# A nanobody against 5388_t:CDS:1 from Ambispora

The starting design is a 125-residue nanobody that meets its target, the Ambispora protein 5388_t:CDS:1, mainly through CDR2 and CDR3. The structures, and every effect on binding, come from computation rather than measurement.

Target sequence, possibly one domain of the protein: MSFRLPYLLPIVTLIHSPTCATSIKALNILKSAKTASLDAFDIDIIDCTQQEVTKDQLVTIAEYLGNDFKQVLKKSSEDINSTVVQEKNTQNRSHEKIGEEFMPKTVDQFVNLVKGNPWSLRPPILVDWNKGHAMAVRQPEKINDFLIDLGYMRK

Starting nanobody: QVQLVESGGGSVQAGGSLRLSCAASGSISSIDAMGWFRQAPGKEREGVAALIPDVDYTYYADSVKGRFTVSLDNAKNTVYLQMNSLKPEDTALYYCAATTNLEDDILDPDSYSYWGQGTQVTVSA

Predicted structure:
Amino acid sequence: MSFRLPYLLPIVTLIHSPTCATSIKALNILKSAKTASLDAFDIDIIDCTQQEVTKDQLVTIAEYLGNDFKQVLKKSSEDINSTVVQEKNTQNRSHEKIGEEFMPKTVDQFVNLVKGNPWSLRPPILVDWNKGHAMAVRQPEKINDFLIDLGYMRK
Amino acid sequence: QVQLVESGGGSVQAGGSLRLSCAASGSISSIDAMGWFRQAPGKEREGVAALIPDVDYTYYADSVKGRFTVSLDNAKNTVYLQMNSLKPEDTALYYCAATTNLEDDILDPDSYSYWGQGTQVTVSA
Repeated sequence: MSFRLPYLLPIVTLIHSPTCATSIKALNILKSAKTASLDAFDIDIIDCTQQEVTKDQLVTIAEYLGNDFKQVLKKSSEDINSTVVQEKNTQNRSHEKIGEEFMPKTVDQFVNLVKGNPWSLRPPILVDWNKGHAMAVRQPEKINDFLIDLGYMRK
Repeated sequence: QVQLVESGGGSVQAGGSLRLSCAASGSISSIDAMGWFRQAPGKEREGVAALIPDVDYTYYADSVKGRFTVSLDNAKNTVYLQMNSLKPEDTALYYCAATTNLEDDILDPDSYSYWGQGTQVTVSA
């Protein structure tokens, strides 16, 4: 198997949090999949607790996710009139949520919301910028299906 | 159902070391994560260290990183917290915790379902 073409190797980007259990498991599965694929792709990690996802990246992610782009937001189930909700009685900003009335309906609203409230983005998010696919990862074991669909792993 | 029993607490002078143990029993094959938490008088319970056994992942609060080490002995179903270079600020009641379904922050006490009764650590100046 040859990974060297006249172009760069494919890159799969994980928008990641090192304290989020789902994100930790997602990264582990990605690393295992890279090995199992005989290094058919590279992994790029964006630690969303330390660096902002750019406006252009947010637009692209929302376009790839389509109707599912709300899945990458920390959404409150409470019926309140505030943009910011702490879901539990905690002083930790990691529990802040977007109020139901303020959930974006368009990509532009989504981008503006996340740029104004970077904490509102819910990792992990898996993105292939070149093939135009994204996944809001909720069940990390489904990452293998995503990679198979991209052609990086065999069934 | 998971039962957790801590031991190993005590008094030590600053700069000293202690090793806490947490013996797990019951439905332990379903444990998704385990952690150590502490609560000083008048303060909220805070995460100290956590581990996810399936992926051999450990994480530490910044205040203890480099001084504390969490580990798991699968043969004894026991989690350890090795505490080195102890400071008076480490004085607290230390709790072991476990959960069978960890989706969120691994150092958030609200993410954990099963708790031990705690073991006291006192560090004198």

Numbering runs sequentially along each chain, without an antibody scheme. The site centers on a target loop carrying P18 and T19 and the adjoining helix, with A21, T22, I24, K25 and N28. Binder residues I52, V55, Y57 and Y59 of CDR2 lie against this surface, while CDR3 makes backbone hydrogen bonds to it and also reaches target H95. In CDR1, D32 forms a salt bridge with target K25.

Each variant is made from, and compared with, the parent sequence, meaning the best design so far.

## Where CDR2 and CDR3 meet the helix

We begin with V55L/N101S. Binder V55 rests against target N28, and N101 has no lasting contact with the target. Predicted affinity rises, and both substitutions enter the parent sequence. L55 only grazes target I24, K25 and N28, and S101 makes no stable contact. The pose shifts, bringing binder L107 against target T19 but breaking the D32 salt bridge and the contact of I106 with target A21. The new seating may explain the gain, but neither substitution can be credited alone.

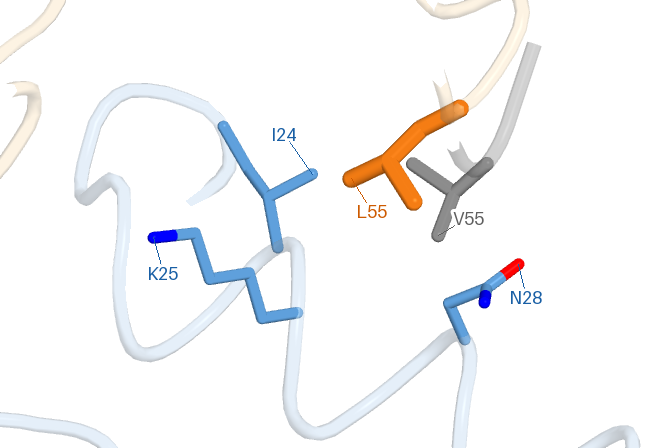
V55L beside target I24, K25 and N28, with the old side chain gray, the new one orange and target residues blue. These views use one predicted model apiece and draw its polar contacts as dashes; some don't hold up in repeat predictions, and the text doesn't count them.

In L55R/D104K, the binder's L55 starts in light contact with the helix, and D104 pairs its backbone with that of target A21. The variant is strongly disfavored by the calculation, which finds no reliable binding mode. Both substitutions add positive charge near target K25, so repulsion is plausible, though either could be responsible.

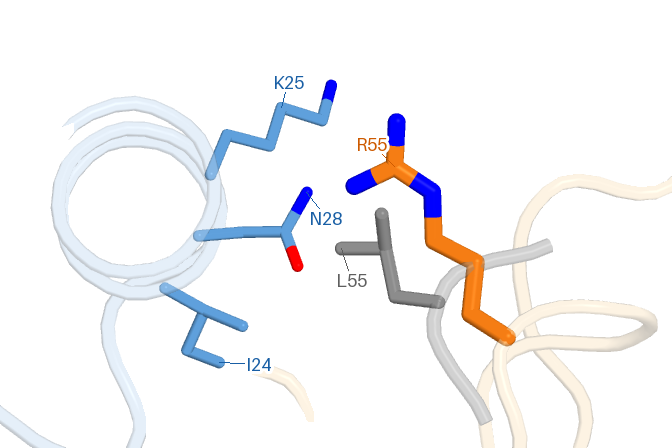
L55R, overlaid on the parent's pose, with target I24, K25 and N28.

I106A shortens a CDR3 residue that packs against target T19 and I24 and shares a backbone hydrogen bond with T19. Predicted affinity falls sharply, and the model cannot place the binder with confidence. Alanine retains the backbone groups, so the likely loss is the nonpolar bulk that seats this loop.

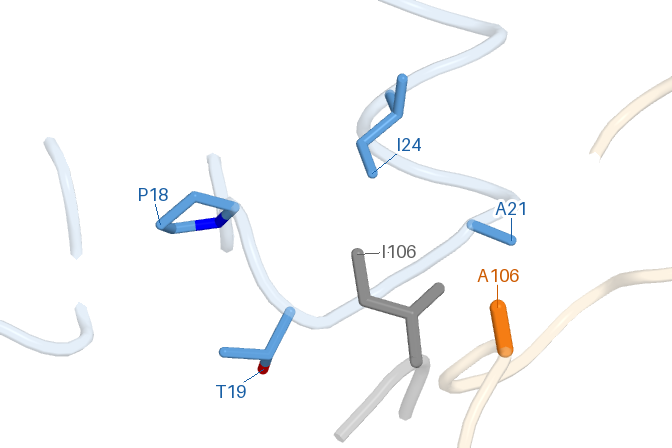
I106A with target P18, T19, A21 and I24.

L55F/D108S replaces the leucine skimming the helix and an aspartate that, in the parent, hydrogen-bonds to target S94 and H95 and leans on H95. This pair comes out behind in the prediction. F55 packs against target K25 and N28, but S108 has no persistent contact, and binder L107 leaves T19. Losing the hold on H95 may outweigh the ring's packing, although the effects are not separated.

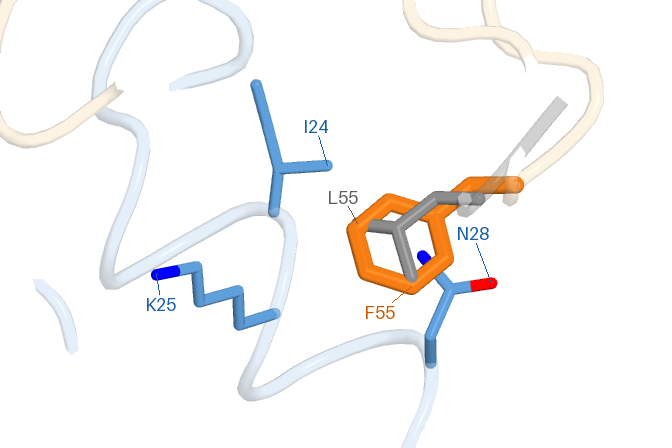
L55F with target I24, K25 and N28.

## The CDR2 tyrosines

Binder Y57 hydrogen-bonds to the backbone of target P18 and lies against I24. Y57F, which removes only its hydroxyl, is predicted to weaken binding. F57 still meets I24, but the bond to P18 is gone. Elsewhere, binder I52 loses I24, Y59 loses P18, and D105 loses its hydrogen bond to T19, while the D32 salt bridge returns and E103 makes backbone hydrogen bonds with target T22. The hydroxyl probably helps hold CDR2 in register.

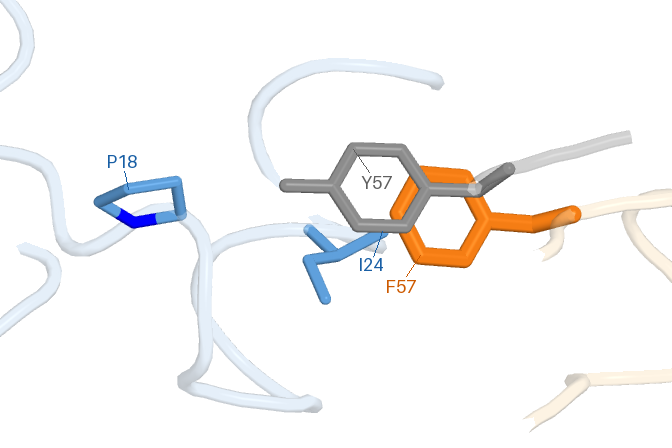
Y57F with target P18 and I24.

Y57M puts a flexible chain in place of the same tyrosine spanning P18 and I24. It comes out far behind in the prediction, with no dependable pose. Since phenylalanine costs less, the rigid ring seems to contribute in addition to the hydroxyl.

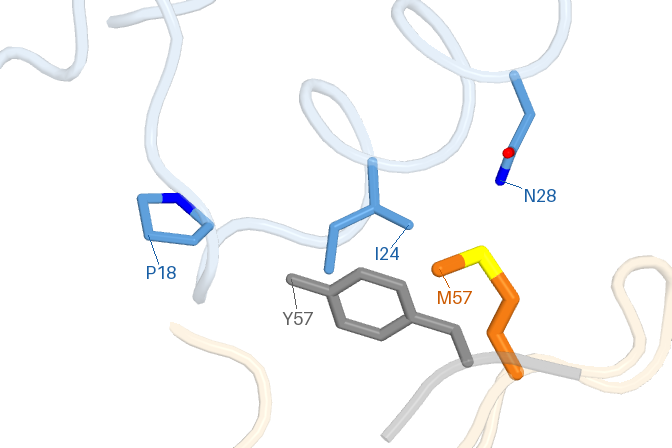
Y57M with target P18, I24 and N28.

The neighboring binder tyrosine, Y59, covers target P18 and T19. With Y59S, predicted affinity drops steeply and the binder's placement becomes uncertain. Aromatic rings pack well against proline, and serine is presumably too small to supply that surface.

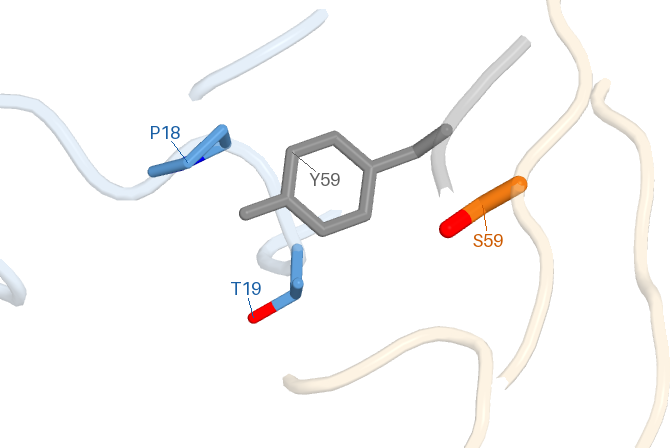
Y59S with target P18 and T19.

## CDR3 around T19 and H95

In the parent, binder D105 hydrogen-bonds to target T19 and sits against T19 and S94. D105S is disfavored by the calculation. Serine only brushes T19, and binder L107 loses its contact there too. A shorter, neutral side chain may be less able to support this stretch of CDR3.

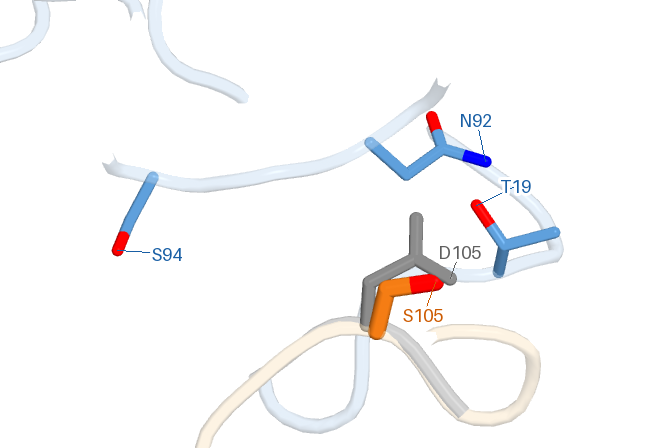
D105S with target T19, N92 and S94.

D105T gives the same position between T19 and S94 a branched side chain. It is predicted to weaken binding greatly. T105 packs against T19 but lacks the hydrogen bond and the S94 contact, and L107 again comes away. Both replacements suggest that a hydroxyl cannot stand in for the carboxylate. The contacts do not explain why threonine fares worse than serine.

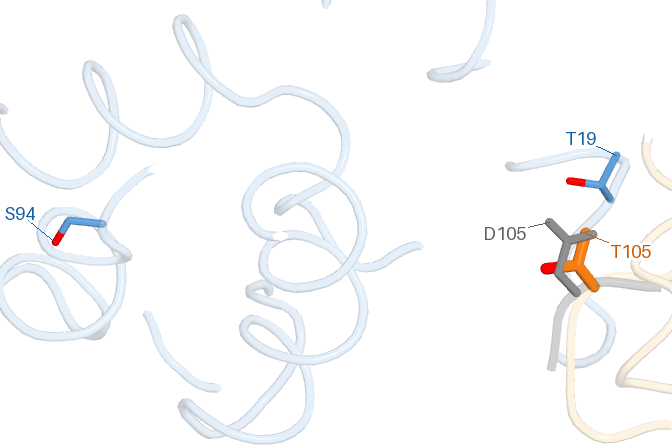
D105T with target T19 and S94.

L55Y/D108Y changes both the leucine at the helix and the aspartate bonded to target S94 and H95. Predicted affinity is essentially unchanged, and the parent stays. Y55 packs against target K25 and N28, while Y108 keeps contact with H95 without the hydrogen bonds. Set beside L55F/D108S, this suggests that aromatic packing can compensate at H95, but the variants also differ at position 55.

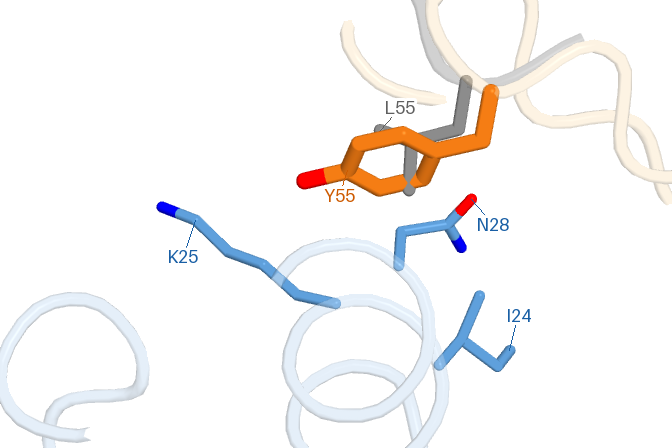
L55Y with target I24, K25 and N28.

I106Q returns to the isoleucine lying on target T19 and I24. The calculation disfavors it heavily and yields no trustworthy pose. Glutamine has the length that alanine lacks, but it is polar and unbranched. Together, these variants imply that the position needs both bulk and hydrophobic character.

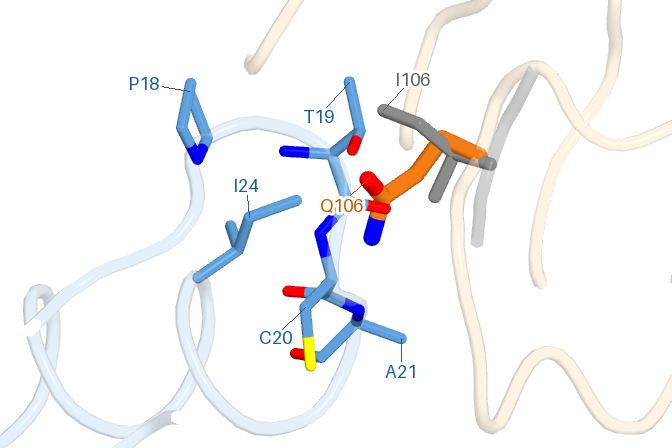
I106Q, overlaid on the parent's pose, with target P18, T19, C20, A21 and I24.

## The helix face from A21 to N28

L55G removes the binder side chain that lightly touches target I24, K25 and N28. Predicted affinity falls a long way, and no convincing complex emerges. Such faint contacts hardly account for this. Glycine may loosen CDR2 as well as uncovering the helix.

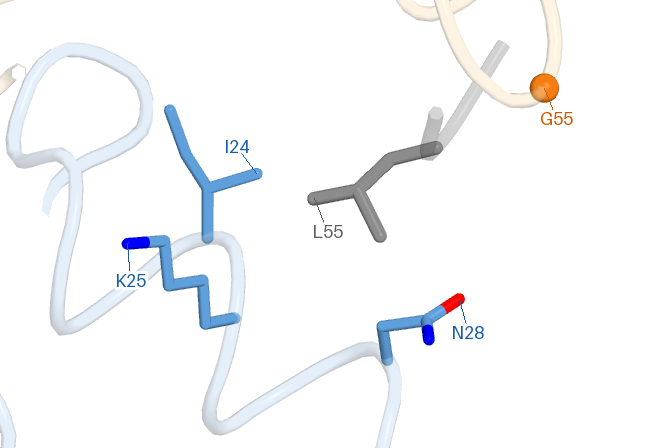
L55G, overlaid on the parent's pose, with target I24, K25 and N28.

Y57W/L102F enlarges the tyrosine at target P18 and I24, along with a CDR3 leucine that packs against A21 and hydrogen-bonds to K25 through its backbone. The pair is predicted to weaken binding severely, and the pose is left unresolved. Tryptophan lacks the tyrosine hydroxyl, and either larger residue might crowd the interface, so L102F cannot be judged separately.

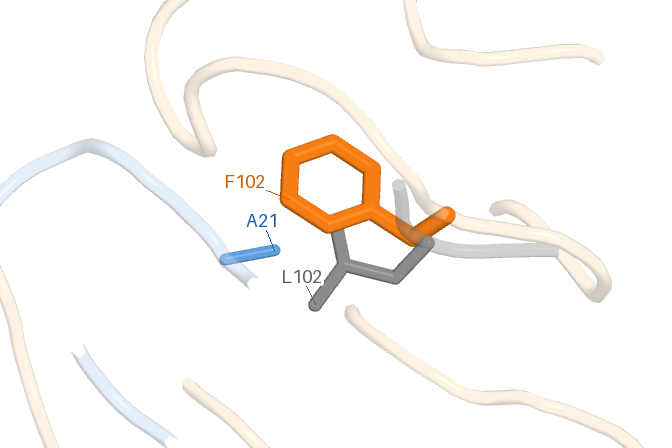
L102F, overlaid on the parent's pose, with target A21.

L55F/Y57N alters the leucine beside target N28 and the tyrosine bonded to P18. It comes out well behind in the prediction, without a credible binding mode. Phenylalanine at 55 is compatible with a defined pose in L55F/D108S, so suspicion falls on Y57N. Asparagine can donate a hydrogen bond but lacks tyrosine's reach and ring.

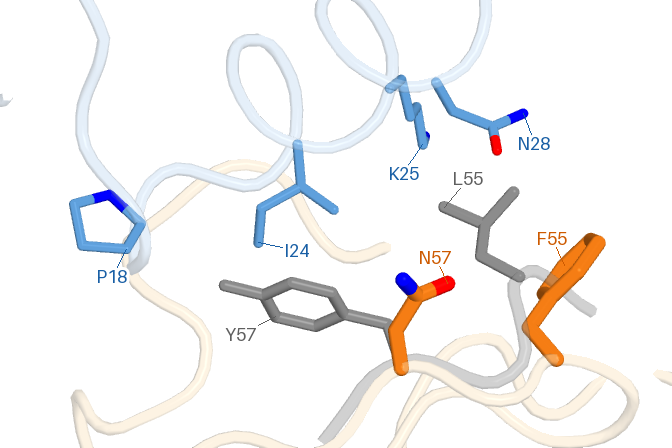
L55F/Y57N, overlaid on the parent's pose, with target P18, I24, K25 and N28.

I52L moves the branch point of a CDR2 side chain that packs against target I24. The variant is favored by the calculation and becomes the parent sequence. L52 itself scarcely reaches I24, but binder L55 settles against N28, the D32 salt bridge to K25 returns, and E103 pairs its backbone with target T22. Meanwhile, D105 loses its hydrogen bond to T19, and L107 its packing there. The benefit appears indirect, with leucine perhaps letting the neighboring loops sit better on the helix.

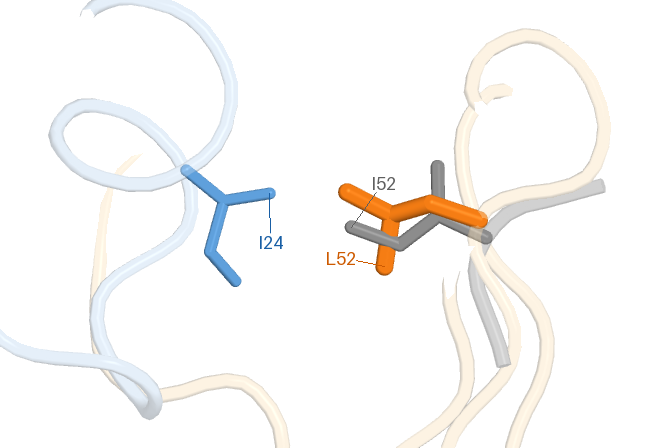
I52L with target I24.

E103I changes a CDR3 residue whose hydrogen bonds to target T22 come from its backbone. It is predicted to weaken binding substantially. I103 barely reaches T22. Although binder L52 now packs against I24, the D32 salt bridge is lost, as are the backbone bonds from L102 to target K25 and from D104 to A21. Isoleucine's branching may distort the loop, and losing a negative charge near K25 could also contribute.

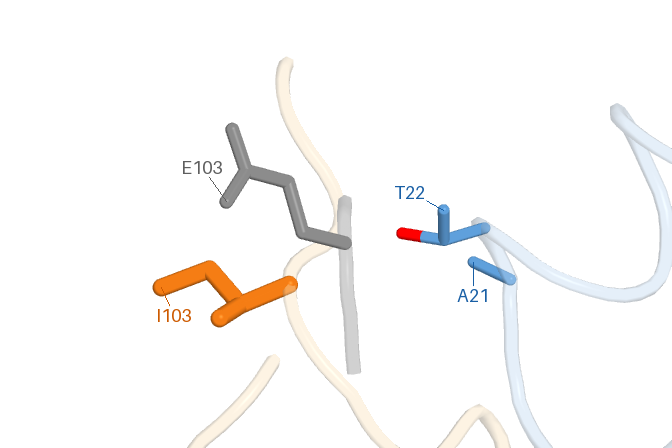
E103I with target A21 and T22.

## What the target asks of a binder

The best design carries I52L/V55L/N101S and comes out far ahead of the start in the prediction. In its confidently modelled interface, binder L55 packs against target I24, K25 and N28, and framework residue E44 contacts target Q91.

Final sequence: QVQLVESGGGSVQAGGSLRLSCAASGSISSIDAMGWFRQAPGKEREGVAALLPDLDYTYYADSVKGRFTVSLDNAKNTVYLQMNSLKPEDTALYYCAATTSLEDDILDPDSYSYWGQGTQVTVSA

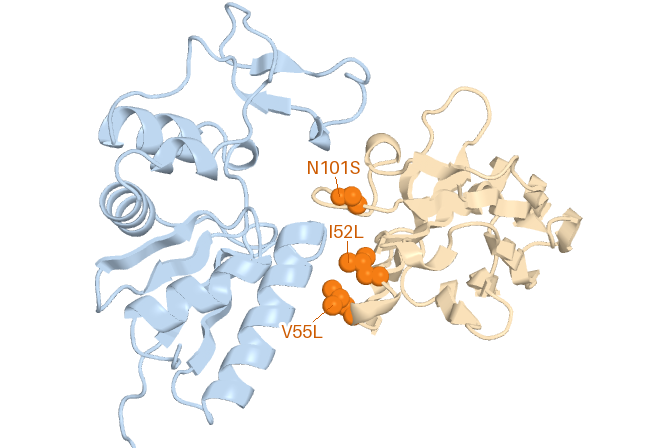
The final complex, with the target pale blue, the binder pale orange and side chains that differ from the start as orange spheres.

The predictions favor a binder that covers target P18, T19, A21 and I24 with aromatic and aliphatic side chains. Position 57 calls for tyrosine, with both its ring and its hydroxyl. Position 59 prefers tyrosine to serine, and position 106 needs a bulky hydrophobe such as isoleucine. Leucine is preferred to isoleucine at 52 and also suits 55, where glycine should be avoided.

The calculations also favor a CDR3 that keeps its backbone bonded to target T19, A21, T22 and K25, with E103 and D105 retained and D32 of CDR1 paired with K25. D105 is preferred in the variants that test it, even though its hydrogen bond is absent from the best design. Position 108 may accept tyrosine as well as aspartate, on the evidence of a paired substitution only. Shrinking the main packing residues and branching the side chain next to the backbone at 103 or 105 are disfavored, and added positive charge near K25 also looks risky.